# Mutating an antibody against a nucleotidyl transferase domain

The surface this antibody covers is made of two helical stretches and their neighbouring loops, with hydrophobic side chains lying among charged ones. It belongs to a polymerase nucleotidyl transferase domain-containing protein from Alphaproteobacteria. Every structure and outcome described here is computed rather than measured.

Target sequence: MDRNTAIDRLKAHEAQLRAMGVVSLSLFGSTARGEQRPDSDVDVAAKLVDDGRIGLFEVAAIGEAVREALGVAVDMVTEPARKARLQHEIDRDRVCVF

Starting antibody Fv: VH: QVQLVQSGAEVKKPGASVKVSCKASGYISTYLSRNWVRQAPRQGLEWMGMIIPNIGTARYAQKFKDRVTMTRDTSTSTVYMELSSLRSEDTAVYYCARVVSIDEGGGDNDYWGQGTLVTVSS VL: DIVMTQTPLSLSVTPGQPASISCRSSESVVRFFDDTYLYWYLHKPGQPPQLLIYLVSNRYSGVPDRFSGSGSGTDFTLKISRVEAEDVGVYYCMQQNYKSLTFGGGTKVEIK

Predicted structure:
Amino acid sequence: MDRNTAIDRLKAHEAQLRAMGVVSLSLFGSTARGEQRPDSDVDVAAKLVDDGRIGLFEVAAIGEAVREALGVAVDMVTEPARKARLQHEIDRDRVCVF
Amino acid sequence: QVQLVQSGAEVKKPGASVKVSCKASGYISTYLSRNWVRQAPRQGLEWMGMIIPNIGTARYAQKFKDRVTMTRDTSTSTVYMELSSLRSEDTAVYYCARVVSIDEGGGDNDYWGQGTLVTVSS
Amino acid sequence: DIVMTQTPLSLSVTPGQPASISCRSSESVVRFFDDTYLYWYLHKPGQPPQLLIYLVSNRYSGVPDRFSGSGSGTDFTLKISRVEAEDVGVYYCMQQNYKSLTFGGGTKVEIK
């Protein structure tokens, strides 16, 4: 999926995602760099309210909403990432959606 | 301090439905899930499902999916669990709960209602 | 559907003695950011369940340090270093994944 298409679709769902506890949403990885293949997952980083008070059901619901908005396979990460290497990759590639 | 306050005990006949309410009496974010858990006499704890009040998304345990409906009213900070086609084995104490999040910091993040006894008898 | 199996079904413990409760899952308990979503609850008669241990080994607020949890993958243990009268009740392990919560069958702890 093209980067600008991903941004447009996710931006169209900003109000829904904020209502689910998303504070900010970013692309990273190959889609953010413009290097995606047709079958590539879209890598998404989400910063959530309450500094991680959100549990796995809430993360799952957010992930489903993101997948539905994009209509393709999604890898979603919550920020801050616990692994420093992953957070570095997010920060390096970051394309802010909202 | 958050409290989850449930509706009172109910007595039902087989084949009827029951709807149990659970109201938050303090602040709890509507984007956080509420769970329903029951315990039948001499039985263990059994998860029935959850709802995320803000968006109304619900997920049900496979055992109950055809008979349970979970709903919410965000204006009153209340969630509901309705169990239909009641049988004698549905006699149980029904709890609503906010199960702890991944956040270690804030102290009391695990909240349980007082329980609602539902008795199903002919 | 993940199944959580506890052993033993019951324990009768002399006050001051240790207790150990095993929990085994039919598949690996989900991990998220290197945390394993495995929990221990104590359920006393007439009260709602009380959280003891979250994420395998972390004691919940107000839980005495005589309680400890350990394990990984499919095999988890709750230990009570010195059982006291207030520890009587039924202990449950519980897993959370993206779809469901699942409780173990319970372990009744009594003082004898």

Antibody residues are marked HC (heavy chain) or LC (light chain) and numbered sequentially along each chain; unmarked residues are the target's. Each variant is built on and compared with the reference, the best design so far.

## LC N97R

LC Asn97, in CDR-L3, only grazes Leu56 and Phe57. What does arginine do here?

The mutation is predicted to be very harmful, and the starting design remains the reference. No reliable pose emerges, perhaps because a long, charged side chain fits poorly beside these hydrophobic residues.

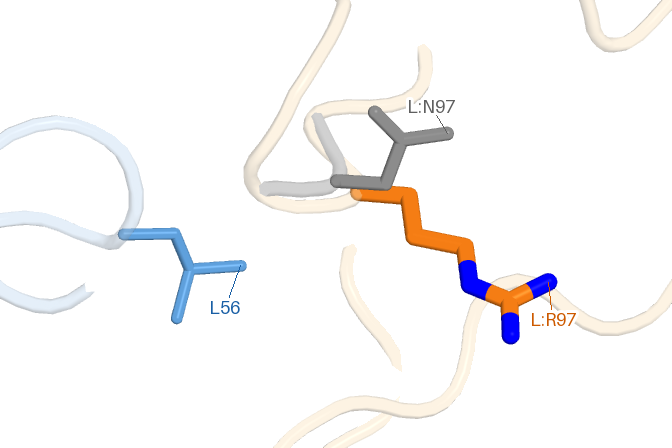
LC N97R is laid onto the earlier pose near Leu56, with the old side chain gray, the new one orange and the target blue. Here and below, any dashes link polar atoms that lie close in one sampled model; the discussion ignores those that don't recur across predictions.

## HC D103Y and LC F32M

HC Asp103 brushes Gly52 and Arg53, while LC Phe32 rests against Leu56, Val59 and Thr78. How do tyrosine and methionine compare?

The pair is predicted to be harmless but no improvement, and is not kept. HC Tyr103 stays peripheral, LC Met32 retains only Leu56, and HC Ser101 leaves Ile54. The lost contacts may be dispensable, or the mutations may offset each other.

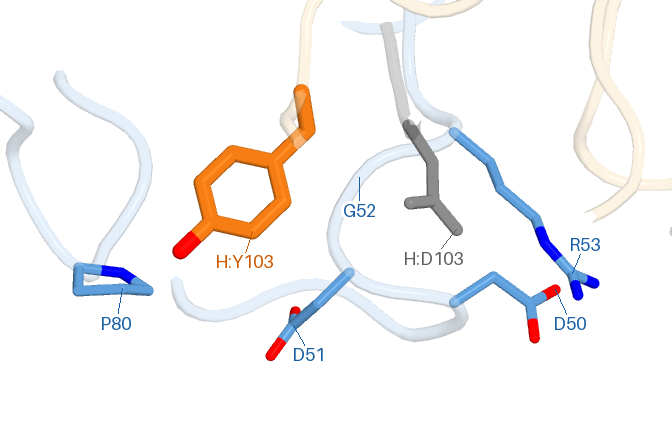
HC D103Y is shown with Asp50, Asp51, Gly52, Arg53 and Pro80.

## HC S33H and LC Y98R

HC Ser33, in CDR-H1, lies against Phe57 and hydrogen-bonds to Glu58 through both backbone and side chain. LC Tyr98 covers Leu56 and Ala60. What follows from histidine and arginine, respectively?

This variant is far inferior by the score and is dropped. It has no dependable pose. Crowding near Glu58 or charge on a hydrophobic patch could each be responsible.

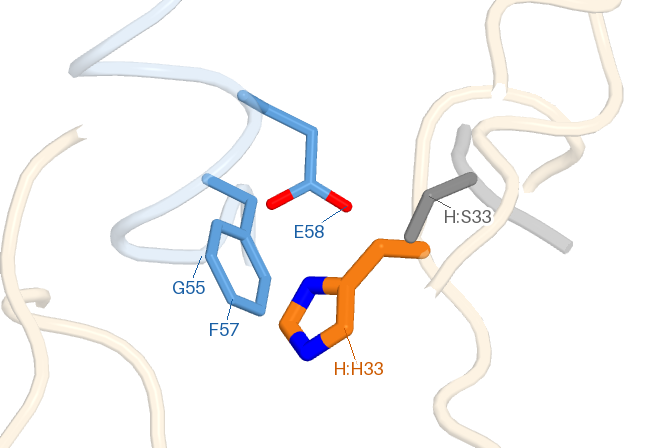
HC S33H is shown with Gly55, Phe57 and Glu58.

## HC S33R

What if HC Ser33 alone changes, to an arginine opposite in charge to its partner Glu58?

The modelled interaction gets much weaker, and serine stays. Again the antibody cannot be placed with confidence. The site probably needs a small hydrogen-bonding residue more than a complementary charge.

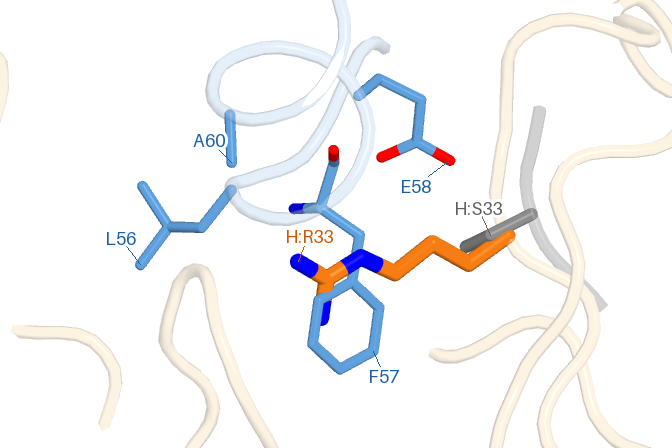
HC S33R is laid onto the earlier pose beside Leu56, Phe57, Glu58 and Ala60.

## LC Q96N

LC Gln96, in CDR-L3, sits against Leu56. Asparagine keeps the amide but is one carbon shorter. Does that matter?

The variant is predicted to bind far more weakly and is discarded. Without a trustworthy pose, contacts cannot explain why; glutamine's reach may support the packing or the loop's shape.

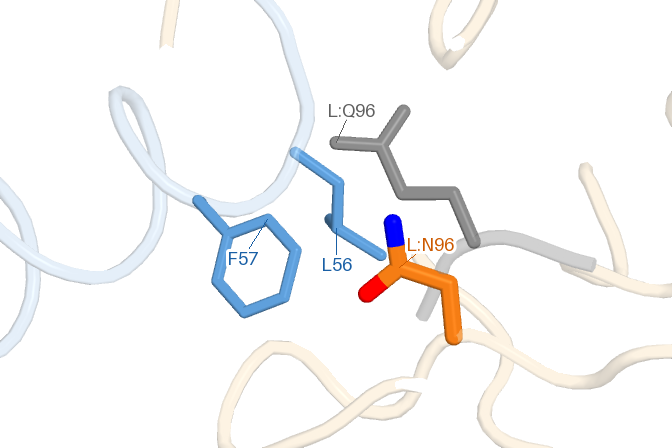
LC Q96N is shown with Leu56 and Phe57.

## HC T57Y and LC F33L

HC Thr57, in CDR-H2, makes no lasting target contact. LC Phe33, in CDR-L1, meets Val77, Ala81 and Arg82. What happens when the first gains a ring and the second loses one?

The modelled interaction gets stronger, and this variant becomes the reference. HC Tyr57 lies against Ala61 and Glu64 and hydrogen-bonds to the latter, while LC Leu33 disengages. LC Val30 reaches Leu56, and LC Asp34 takes over the Arg82 salt bridge from LC Asp35. HC Ser101 loses its packing, and HC Glu104 approaches the like-charged Asp50. The tyrosine plausibly contributes, but neither mutation is tested alone.

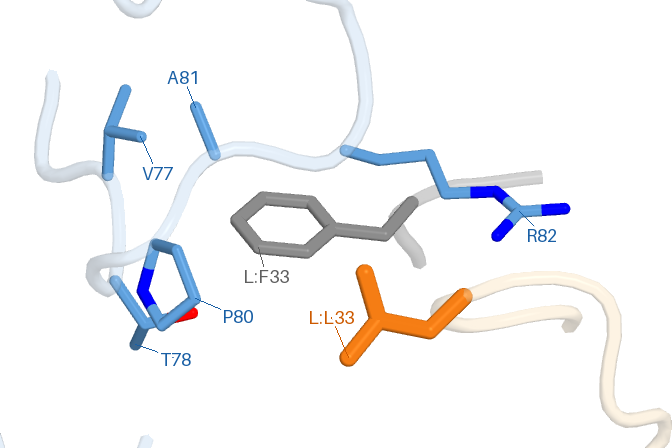
LC F33L is shown with Val77, Thr78, Pro80, Ala81 and Arg82.

## LC L101I

LC Leu101, in CDR-L3, presses against Phe57. What is the effect of moving its branch point?

Predicted binding is about the same, so leucine is retained. Isoleucine still meets Phe57, joined by LC Gln96, while HC Asn109 leaves Arg53. Either aliphatic shape seems to suit the ring.

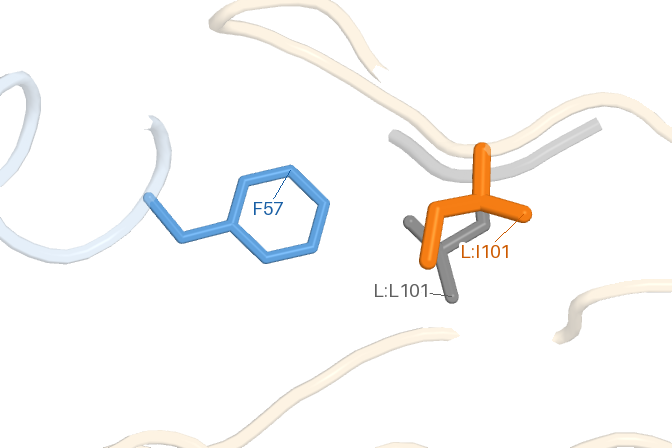
LC L101I is shown with Phe57.

## HC R98E

HC Arg98, in CDR-H3, forms a salt bridge with Glu58 and a hydrogen bond to the backbone of Arg53. How does reversing its charge play out?

The mutation is predicted to be harmful and is left behind. HC Glu98 makes a salt bridge with Arg53, which apparently cannot repay the loss of both original interactions.

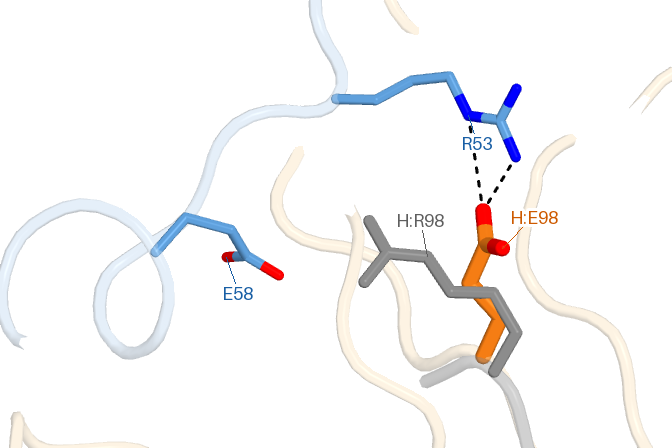
HC R98E is shown with Arg53 and Glu58.

## HC L32Y and LC N97I

HC Leu32 nestles against Arg53, Ile54 and Glu58; LC Asn97 skims Leu56 and Phe57. How do tyrosine and isoleucine fare in their places?

Much weaker binding is predicted, and the reference stands. The variant finds no convincing pose. Tyrosine may be too bulky, but LC Asn97 has already proved sensitive, so either mutation could be the cause.

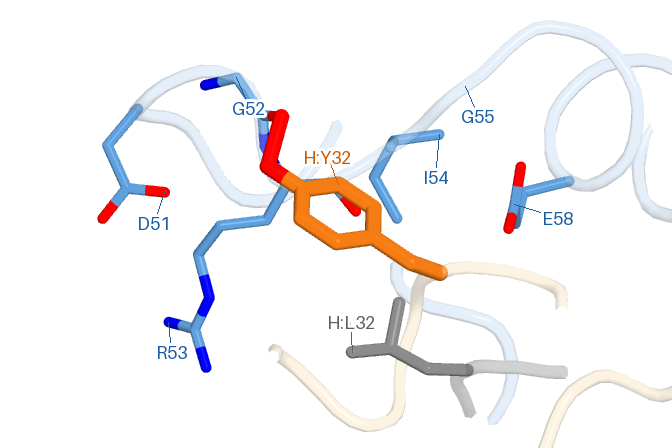
HC L32Y is shown with Asp51 through Gly55 and Glu58.

## HC S101R and LC S100G

HC Ser101 now lightly touches Gly55 and Leu56, as LC Ser100 does Phe57. What comes of lengthening one side chain and removing the other?

By the score, the pair is inferior, and neither is kept. HC Arg101 lies along Arg53 and hydrogen-bonds to the backbones of Gly52 and Ile54, while HC Asn109 loses Arg53. LC Gly100 remains marginal. Burying a charge or loosening CDR-L3 might cost more than the new bonds return.

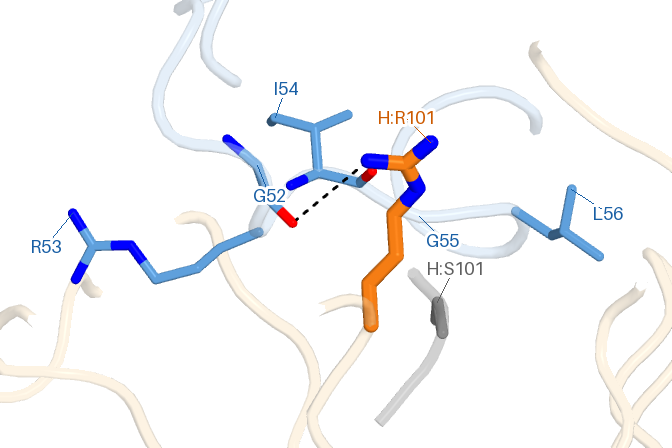
HC S101R is shown with Gly52 through Leu56.

## HC R98D

HC Arg98 still links Glu58 and the Arg53 backbone. Does aspartate behave differently from glutamate here?

The modelled interaction again gets weaker, so arginine stays. HC Asp98 makes no consistent target contact, although HC Ser101 and HC Ile102 pick up Gly52 and Gly55. Both acids forfeit the Glu58 salt bridge, suggesting that positive charge matters here.

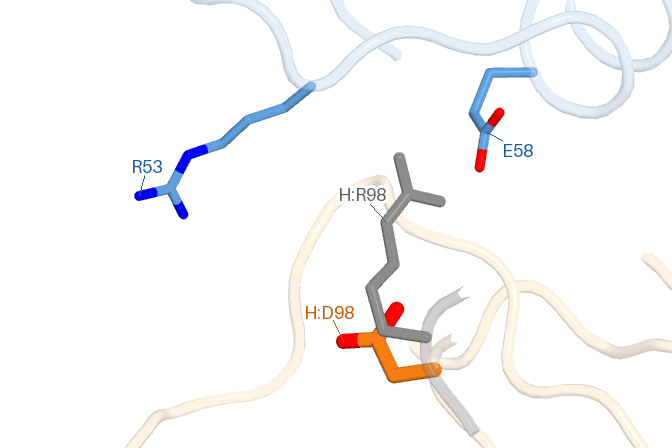
HC R98D is shown with Arg53 and Glu58.

## LC S100W

LC Ser100, in CDR-L3, makes only glancing contact with Phe57. What does the much larger tryptophan do?

It is predicted to be harmless, with no gain, and the reference is unchanged. Tryptophan also scarcely meets Phe57, so its bulk probably points away from the interface.

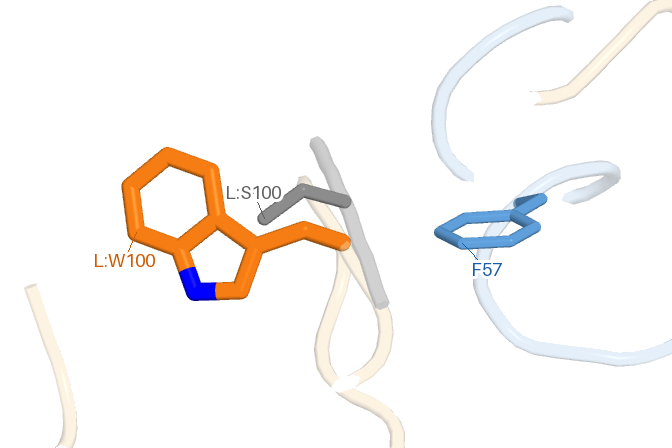
LC S100W is shown with Phe57.

## LC N97Y

LC Asn97 lies at the fringe of Leu56 and Phe57. How does an aromatic ring fare there?

The variant is far inferior by the score and is set aside. LC Tyr97 only grazes Phe57. LC Lys99 gains a salt bridge with Glu64, but LC Val30 loses Leu56 and HC Asn109 loses Arg53. Every variant replacing this asparagine fares badly, hinting that it shapes CDR-L3.

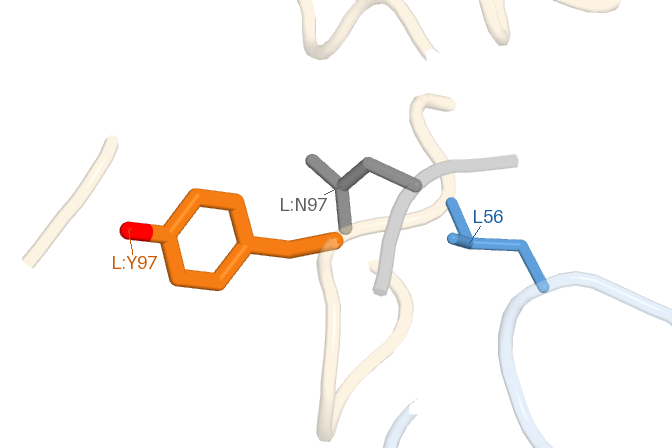
LC N97Y is shown with Leu56.

## HC N54V

HC Asn54, in CDR-H2, hydrogen-bonds to the backbone of Ala19. What results from a nonpolar valine?

The mutation is predicted to be helpful and joins the reference. HC Val54 settles against Ala19 and Met20. Hydrophobic packing there is probably worth more than a hydrogen bond that competes with water.

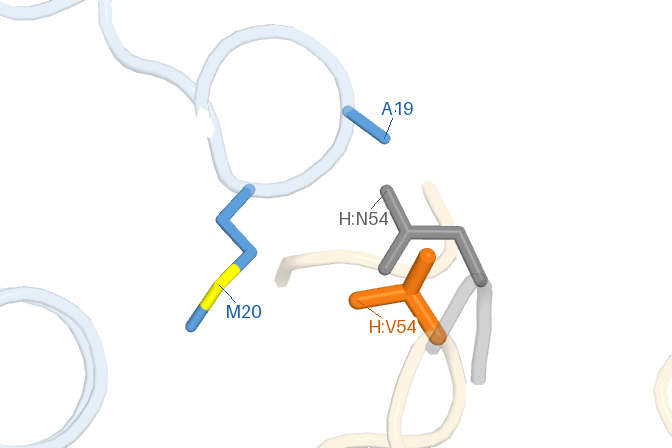
HC N54V is shown with Ala19 and Met20.

## LC Y98F

LC Tyr98, in CDR-L3, now covers Leu56, Val59 and Ala60. What does removing its hydroxyl change?

This variant is predicted to bind more tightly and becomes the reference. LC Phe98 keeps the same partners, and LC Phe32 gains contact with Val59. A wholly nonpolar ring likely suits this patch better.

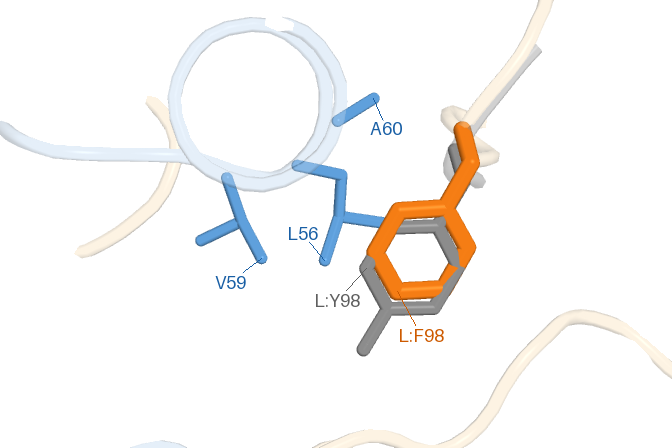
LC Y98F is shown with Leu56, Val59 and Ala60.

## HC N54V and T57Y with LC F33L and Y98F

The best design overall carries these four mutations. It is far superior to the start by the score, and its interface is confidently predicted.

Final sequence: VH: QVQLVQSGAEVKKPGASVKVSCKASGYISTYLSRNWVRQAPRQGLEWMGMIIPVIGYARYAQKFKDRVTMTRDTSTSTVYMELSSLRSEDTAVYYCARVVSIDEGGGDNDYWGQGTLVTVSS VL: DIVMTQTPLSLSVTPGQPASISCRSSESVVRFLDDTYLYWYLHKPGQPPQLLIYLVSNRYSGVPDRFSGSGSGTDFTLKISRVEAEDVGVYYCMQQNFKSLTFGGGTKVEIK

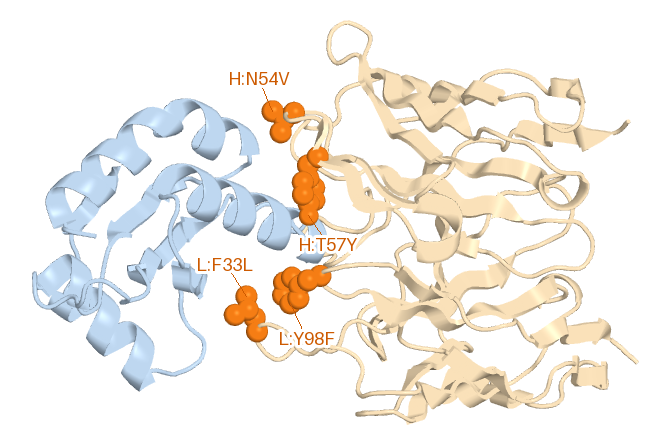
The whole complex shows the target in pale blue and the binder in pale orange, with mutated side chains as orange spheres.

## What this target wants

The predictions favor hydrophobic cover for the helix around Leu56 and Phe57. LC Phe32, LC Tyr37 and LC Phe98 surround the leucine, while HC Trp47, HC Met50 and an aliphatic residue at LC 101 meet the phenylalanine. Nearby, Glu58 is best served by small, polar HC Ser33 and positive HC Arg98, with HC Leu32 packed alongside.

Farther out, the models favor nonpolar HC Val54 against Ala19 and Met20. They also favor HC Tyr57 beside Ala61 and Glu64, though it is only tested together with LC Leu33.

They argue against acids at HC 98, bulk at HC 33, shortening LC Gln96 and replacing LC Asn97. Light contact alone is a poor guide to what can change: LC 100 is predicted to accept tryptophan, whereas no variant that alters LC 97 holds up.